User: The target is a bacterial DUF2914 domain-containing protein.

Target sequence: MACLFVTHPIEAQQAEGLEVIRAAICRDVVAREPVDAGTHFEPSVGKLYCFTQITGAQGPTEILHVWYFAETERARVPLSVNAGSWRTYSSKIIQSHEIGDWRVDVLDPEGKVLETLLFETKP

Starting minibinder: QLPPFDKAAFLRLSPAEKRKAVRERVQAFRDYIQSLKKKTKDKALIEQARKDLAAFPRFALENLQ

Computed backbone of the complex, before any changes:
């Protein structure tokens, strides 16, 4: 009798079933909660945050926040997810001339899009 | 090829369905760009594909409610 099995990396196995249950682009994160969430911001804000709350982790794993401006990747932030309901965030410095459309993709370790956040900077 | 975004269908969706549609469209876009990168090193072709899709995020953002 032959037994075939496929092993996954531990991080990928522990990421199976991940879901984003809350997400926001916001002006600050205080006490692990988003503050002044929105979809339109002035570029003079200087810095914005992407807050995500992740559920379904079956052990320590990782997600990725990828920031795009005008569809060009600007930042790629790996973030730990250590328990079944986990709040985490990344931030991005916003240059005063960066007026336009932004997107943050939230990815699991396999590159699956768990969530996407859209926002715009305008004067 | 990535099919054109159906704006009329999108507008009829509930807010929750709209968020799901955006997520799925972004996944399809990412998969499409990845497939182009496997087929060609022509950066102009890849950049044109990104530009063709650039109007979607603005339209979706303006109509998420």
């Amino acid at each position: 009798m032959a037994c075939l099995f496929v092993t996954h990396p531990i991080e990928a196995q522990q990421a199976e079933g991940l879901e984003v249950i809350r997400a926001a682009i916001c002006r600050d994160v205080v006490a692990r909660e988003p503050v002044d969430a929105g979809t339109h911001f002035e570029p003079s804000v200087g810095k914005l945050y992407c807050f995500t709350q992740i559920t379904g982790a079956q052990g320590p794993t990782e997600i990725l926040h990828v920031w795009y401006f005008a569809e060009t990747e600007r930042a790629r932030v790996p973030l730990s997810v250590n328990a079944g309901s986990w709040r985490t965030y990344s931030s991005k410095i916003i240059q005063s001339h960066e007026i336009g459309d932004w997107r943050v993709d939230v990815l699991d370790p396999e590159g699956k899009v768990l969530e996407t956040l859209l926002f715009e900077t305008k004067p | 090829q990535l099919p054109p975004f159906d704006k009329a269908a999108f507008l009829r969706l509930s807010p929750a369905e709209k968020r799901k549609a955006v997520r799925e469209r972004v996944q399809a876009f990412r998969d499409y760009i990845q497939s182009l990168k496997k087929k060609t090193k022509d950066k102009a072709l890849i950049e044109q594909a990104r530009k063709d899709l650039a109007a979607f995020p603005r339209f979706a953002l303006e109509n998420l409610q």

All structures and effects discussed here are computed predictions, not measurements.

What does p.Arg58Lys do in the binder?

Advisor: Arg58, on the binder's third helix, lies against target Asp101 and forms salt bridges with it and Glu120. With lysine, the modelled interface is essentially unchanged. Both bridges persist, suggesting that either positive side chain suits this acidic pair. The starting sequence remains the working design.

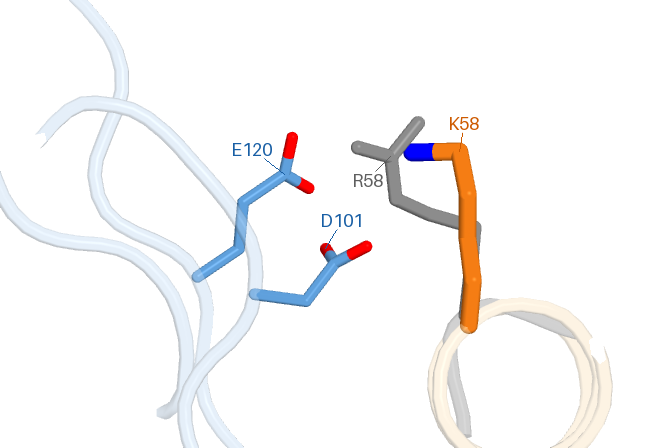
The p.Arg58Lys substitution, with the old side chain in gray, the new one in orange, and target Asp101 and Glu120 in blue. Here and below, any dashes link polar atoms that lie close in one sampled model; the text counts only contacts that most of the models share.

User: What about p.Val22Met?

Advisor: Val22, on the binder's second helix, rests against target Thr116. Methionine is predicted to diminish binding. It keeps that contact and also reaches target Leu118, so the contacts alone do not explain the setback. Its long, flexible chain may be costly to hold in place.

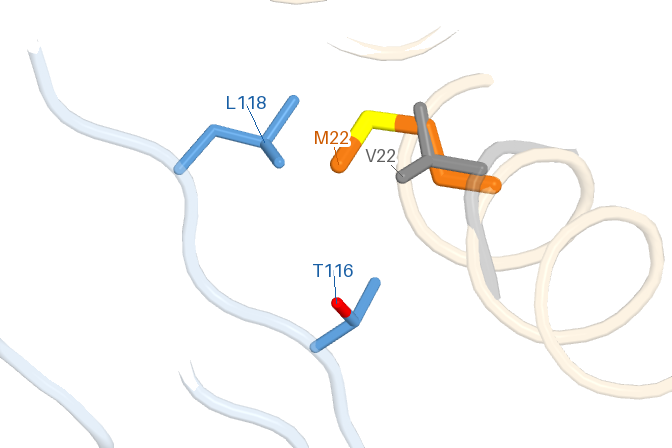
The p.Val22Met substitution beside target Thr116 and Leu118.

User: How does p.Ala60His fare?

Advisor: Binder Ala60, in helix 3, only grazes target Leu118. The calculation strongly disfavors this mutant and gives it no reliable placement on the target. There may be too little room here for a ring.

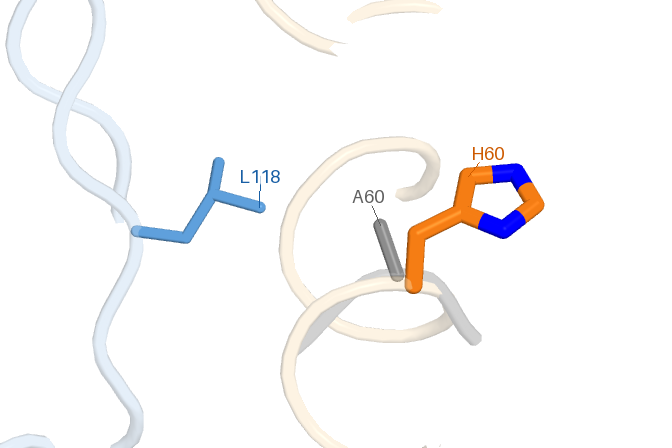
The p.Ala60His mutant laid onto the working design's pose, near target Leu118.

User: What happens on reversing a charge with p.Arg58Glu?

Advisor: This replaces the binder arginine that pairs with target Asp101 and Glu120, and it is predicted to destabilize the complex greatly. Glutamate still touches Asp101, but both salt bridges are gone, and the two neighboring negative charges probably repel.

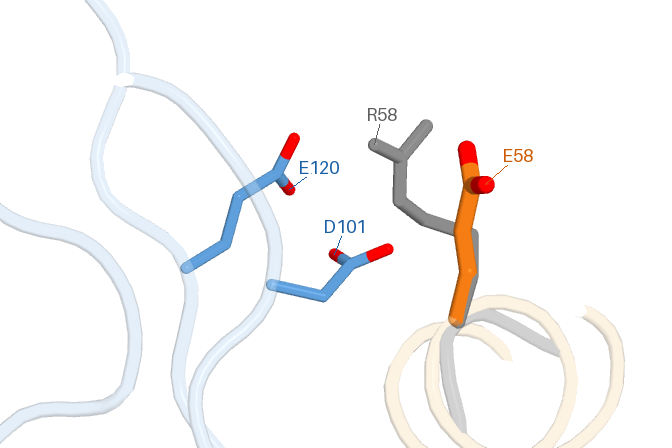
The p.Arg58Glu substitution with target Asp101 and Glu120.

User: And p.Val26Trp?

Advisor: Val26, in binder helix 2, sits against target Arg103 and Thr116. The modelled interface deteriorates sharply with tryptophan. No dependable bound arrangement emerges, plausibly because the large indole cannot fit the space that valine occupies.

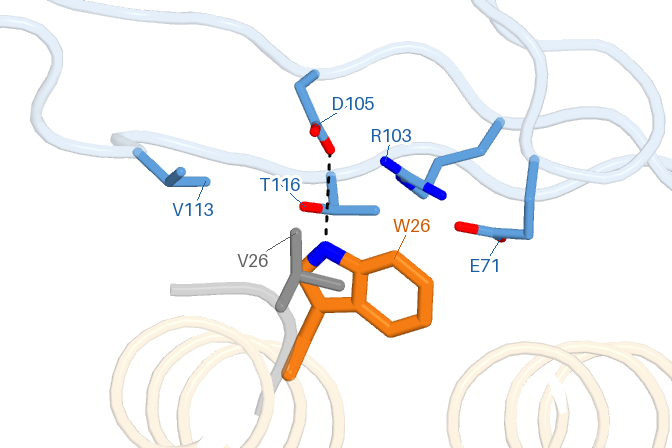
The p.Val26Trp substitution among target Glu71, Arg103, Asp105, Val113 and Thr116.

User: What is the effect of p.Pro57Tyr?

Advisor: Pro57, in binder helix 3, brushes target Glu71 and Leu118. Tyrosine is predicted to diminish binding severely. The binder's position becomes uncertain, so new contacts cannot be assigned, but a bulky ring may crowd the target surface.

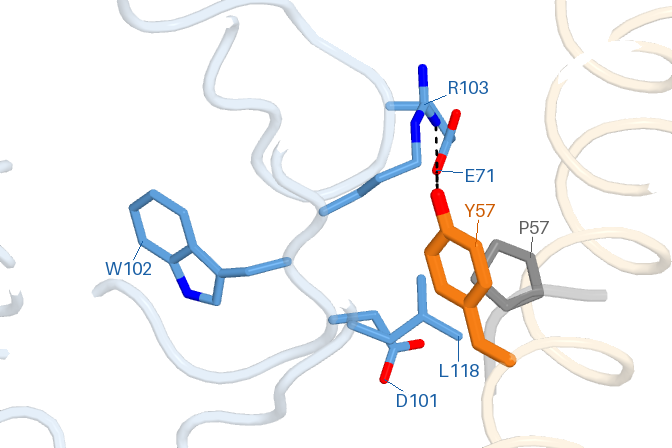
The p.Pro57Tyr substitution with target Glu71, Asp101, Trp102, Arg103 and Leu118.

User: How about p.Val26His?

Advisor: The binder again gives up the valine that meets target Arg103 and Thr116, and the result is heavily disfavored by the calculation. Histidine touches both residues, while binder Arg30 is no longer close to target Arg103. Neither observation explains so large a drop. Taken with tryptophan, it suggests that the site prefers a compact, nonpolar side chain.

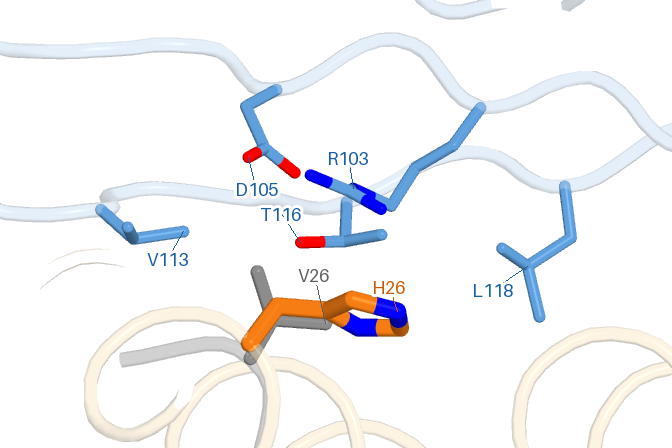
The p.Val26His substitution among target Arg103, Asp105, Val113, Thr116 and Leu118.

User: What does p.Leu61Trp do?

Advisor: Leu61, in binder helix 3, nestles among target Thr39, His40, Leu118, Phe119 and Glu120. The modelled interface deteriorates. Tryptophan loses Phe119 while retaining the others, so its broad, rigid ring probably follows this surface less well than leucine does.

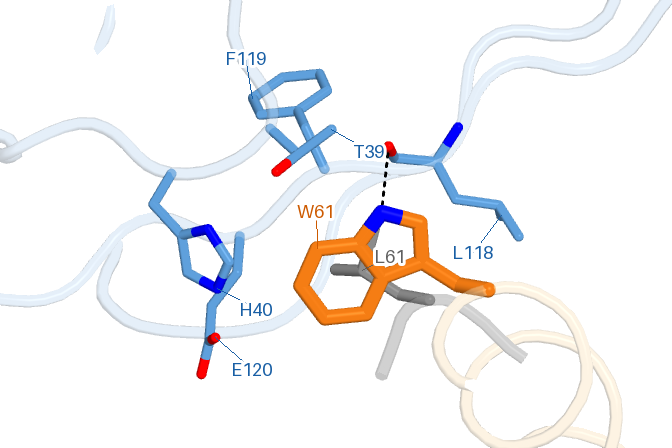
The p.Leu61Trp substitution with target Thr39, His40, Leu118, Phe119 and Glu120.

User: And p.Arg58Trp?

Advisor: An aromatic ring replaces the binder's charged link to target Asp101 and Glu120. This is predicted to destabilize the complex substantially. Tryptophan lies against target Leu118 instead, and other contacts shift: binder Lys51 and Ala54 meet target Glu71, and binder Leu53 meets target Arg103. Meanwhile, binder Val26 and Leu61 lose target Arg103 and Thr39, respectively. The new packing apparently cannot make up for the missing salt bridges.

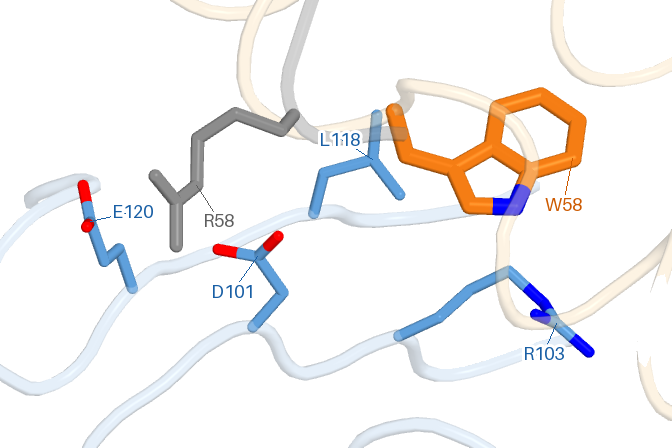
The p.Arg58Trp substitution near target Asp101, Arg103, Leu118 and Glu120.

User: What comes of p.Leu61Ser?

Advisor: Binder Leu61 spans target Thr39, His40 and the strand from Leu118 to Glu120. Serine is disfavored by the calculation. Only the Leu118 contact survives, presumably because serine is too short to cover the patch. Leucine thus outperforms both a larger and a smaller replacement.

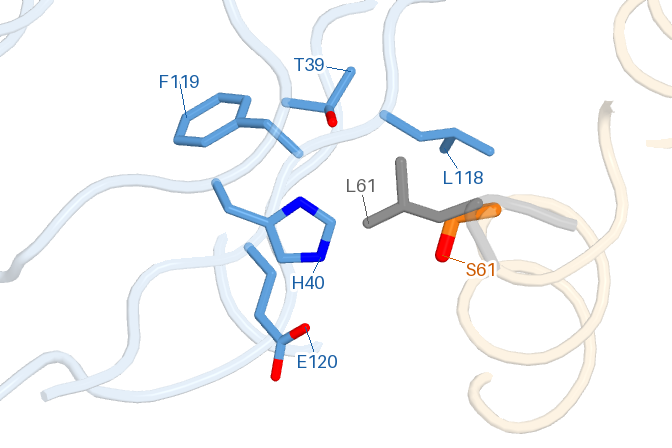
The p.Leu61Ser substitution beside target Thr39, His40, Leu118, Phe119 and Glu120.

User: How does p.Gln27His turn out?

Advisor: Gln27, in binder helix 2, touches target Val113 and hydrogen-bonds to its backbone. Histidine is predicted to diminish binding greatly, leaving no trustworthy model of the complex. It can form hydrogen bonds too, but its shorter, stiffer side chain may not reproduce glutamine's geometry.

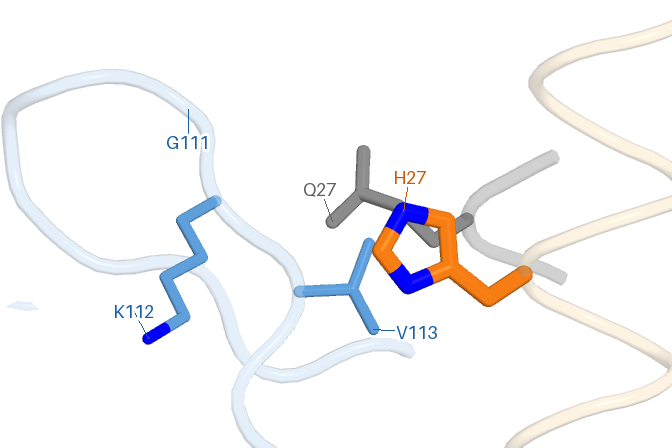
The p.Gln27His substitution with target Gly111, Lys112 and Val113.

User: What about p.Ala60Arg?

Advisor: Binder Ala60 has just a glancing contact with target Leu118. With arginine, the modelled interface deteriorates drastically, and the binder cannot be placed with confidence. Since histidine behaves similarly, size is a likely common cause. A lightly contacting residue does not necessarily have room to grow.

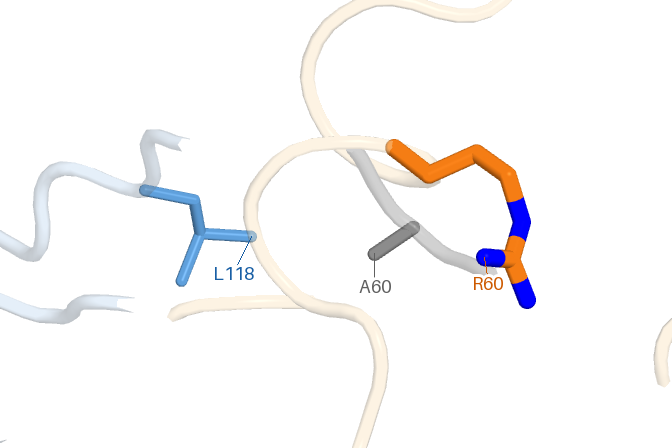
The p.Ala60Arg mutant superimposed on the working design's pose, beside target Leu118.

User: And p.Pro57Ser?

Advisor: Binder Pro57 skims target Glu71 and Leu118. The modelled interface improves with serine, which lightly touches those two and target Arg103. Such faint contacts explain little. Serine may relax helix 3 by restoring the backbone NH that proline lacks, while avoiding tyrosine's bulk. This mutant becomes the working design.

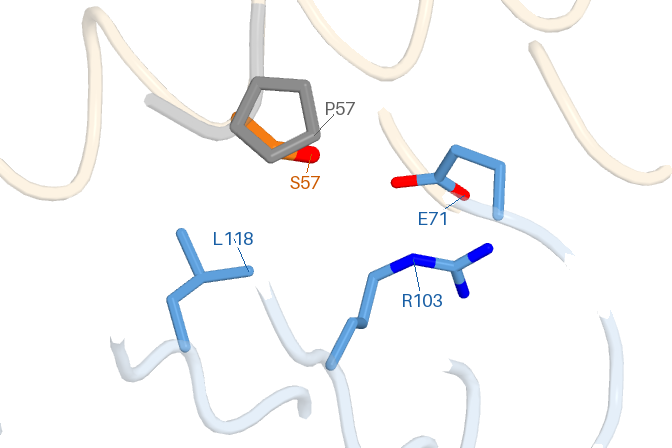
The p.Pro57Ser substitution near target Glu71, Arg103 and Leu118.

User: On that background, what does p.Arg23Glu do?

Advisor: Arg23, in binder helix 2, lies against target Glu115 and forms a salt bridge with it. The reversal is predicted to destabilize the complex severely. No reliable docking remains, probably because an attraction to Glu115 turns into repulsion.

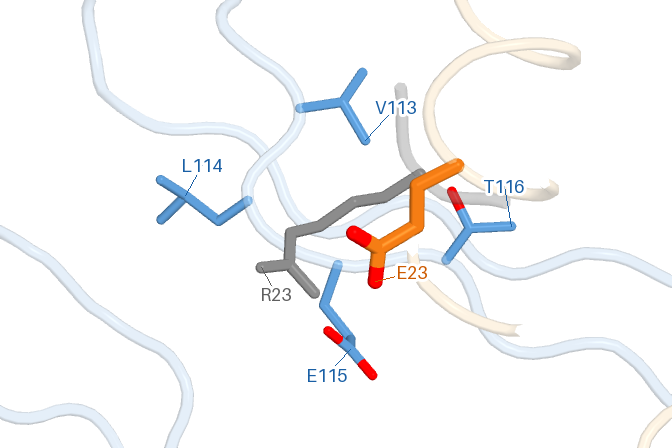
The p.Arg23Glu substitution with target Val113, Leu114, Glu115 and Thr116.

User: How does p.Arg58Glu behave with binder Ser57 present?

Advisor: Binder Arg58 still bridges to target Asp101 and Glu120 in the working design. Once again, the calculation strongly disfavors glutamate. It forfeits both bridges and puts negative charge near Asp101, a mismatch that the neighboring serine evidently does not relieve.

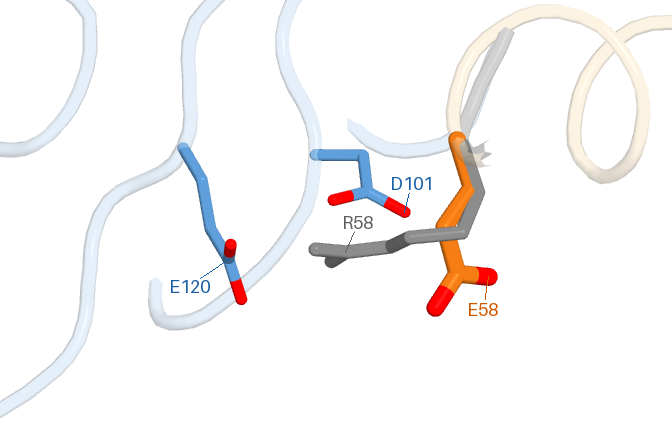
The p.Arg58Glu substitution beside target Asp101 and Glu120.

User: And p.Arg58Phe?

Advisor: The binder arginine paired with target Asp101 and Glu120 gives way to a nonpolar ring. The modelled interface deteriorates markedly. Phenylalanine makes only faint contact with Asp101. Of the replacements here, lysine alone preserves predicted binding, which points to positive charge as the requirement.

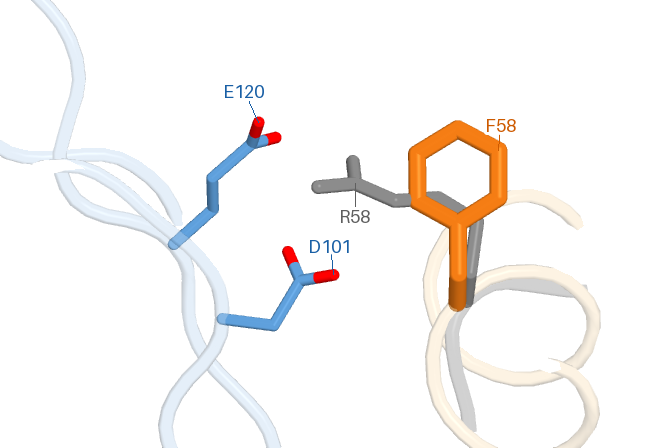
The p.Arg58Phe substitution with target Asp101 and Glu120.

User: What is the effect of p.Val22Ile?

Advisor: Binder Val22 contacts target Thr116. Isoleucine is predicted to boost binding, keeping Thr116 and adding target Leu118. Methionine reaches the same pair with the opposite outcome, although in the design containing Pro57. Shape may be the difference, since isoleucine extends valine's reach while retaining its branching and limited flexibility. The working design now carries p.Val22Ile + p.Pro57Ser.

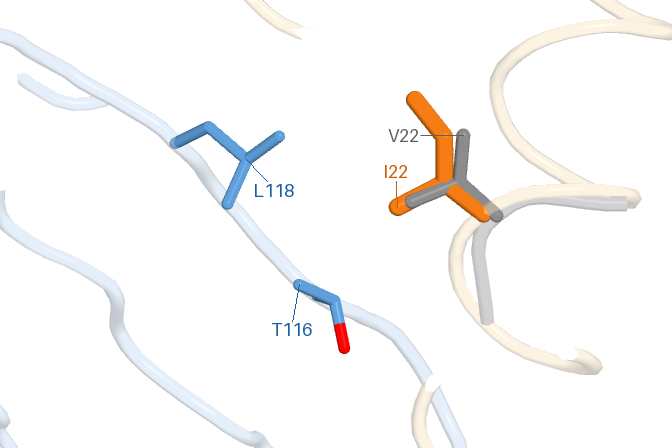
The p.Val22Ile substitution beside target Thr116 and Leu118.

User: What happens with p.Leu53His?

Advisor: In the working design, Leu53 on helix 3 leans against target Glu71. Histidine is predicted to destabilize the complex. It still meets Glu71, but binder Ala54 loses its contact there, and binder Arg30 comes near the similarly charged target Arg76. A less favorable seating of the helices could be responsible.

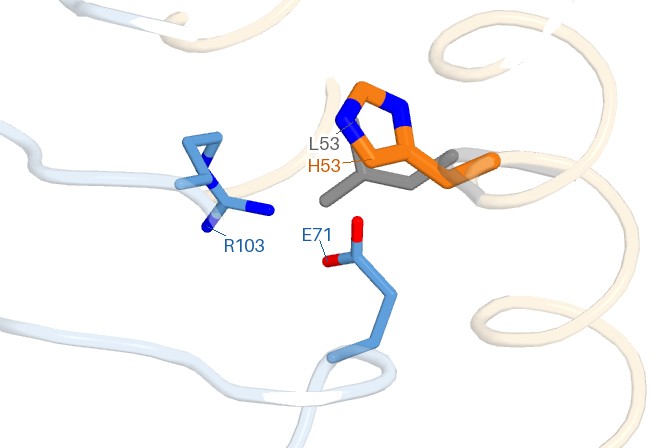
The p.Leu53His substitution near target Glu71 and Arg103.

User: How does p.Gln27Val fare?

Advisor: Binder Gln27 provides packing and a hydrogen bond to the backbone at target Val113. Valine is strongly disfavored by the calculation. It touches Val113, as binder Arg23 now does, but cannot make the hydrogen bond. Binder Ile22 also loses target Thr116, and binder Arg30 loses both its hydrogen bond to target Tyr68 and its contact with target Leu107. Together with the histidine result, this suggests that glutamine helps align helix 2.

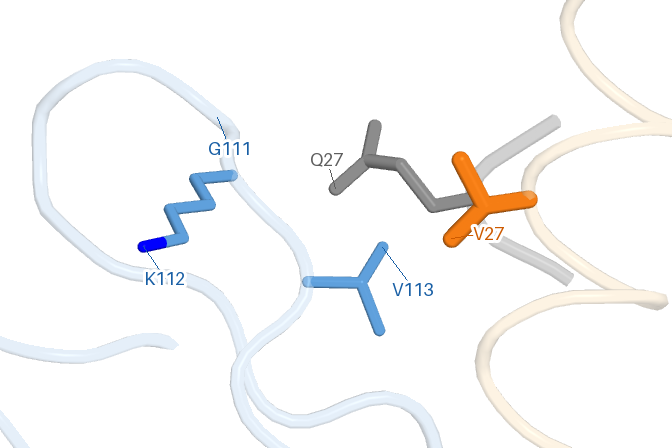
The p.Gln27Val substitution with target Gly111, Lys112 and Val113.

User: Which design comes out best overall?

Advisor: It is the working design with p.Val22Ile + p.Pro57Ser. Its modelled interface improves greatly on the starting one and is predicted with confidence.

Final sequence: QLPPFDKAAFLRLSPAEKRKAIRERVQAFRDYIQSLKKKTKDKALIEQARKDLAAFSRFALENLQ

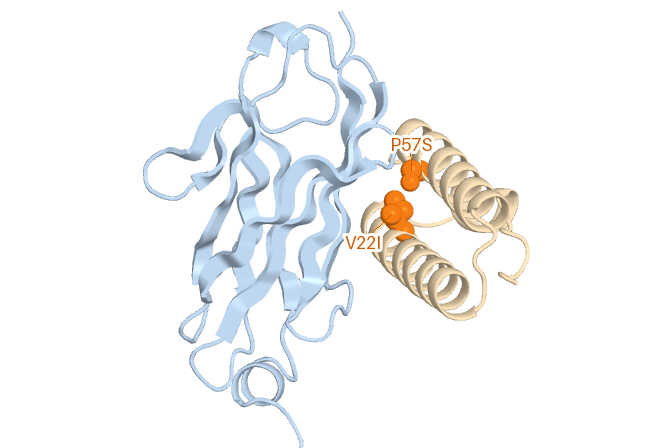
The whole final complex, with the target in pale blue, the binder in pale orange, and binder Ile22 and Ser57 side chains as orange spheres.

User: What does this target want from a binder?

Advisor: The predictions favor two helices that cover its strands with closely fitted side chains and pair positive charges with its acidic residues.

On binder helix 2, they favor branched, nonpolar Ile22 against target Thr116 and Leu118, and compact Val26 against target Arg103 and Thr116. Binder Arg23 pairs with target Glu115, and binder Gln27 hydrogen-bonds to the target backbone at Val113. Binder Arg30 engages target Tyr68, Asp105 and Leu107, though no substitution tests its importance.

On binder helix 3, they favor arginine or lysine at 58 for target Asp101 and Glu120, leucine at 61 for target Thr39 and Leu118 through Glu120, and leucine over histidine at 53 beside target Glu71. Near target Leu118, the binder does best with small residues, serine at 57 and alanine at 60.

The calculations argue against bulky side chains at binder positions 26, 57 and 60, methionine at 22, and a much larger or smaller residue at 61. They also disfavor reversing the charge at 23, removing the positive charge at 58, or giving up glutamine's hydrogen bond at 27. Added contacts alone do not ensure better predicted binding, as shape and charge appear to matter more.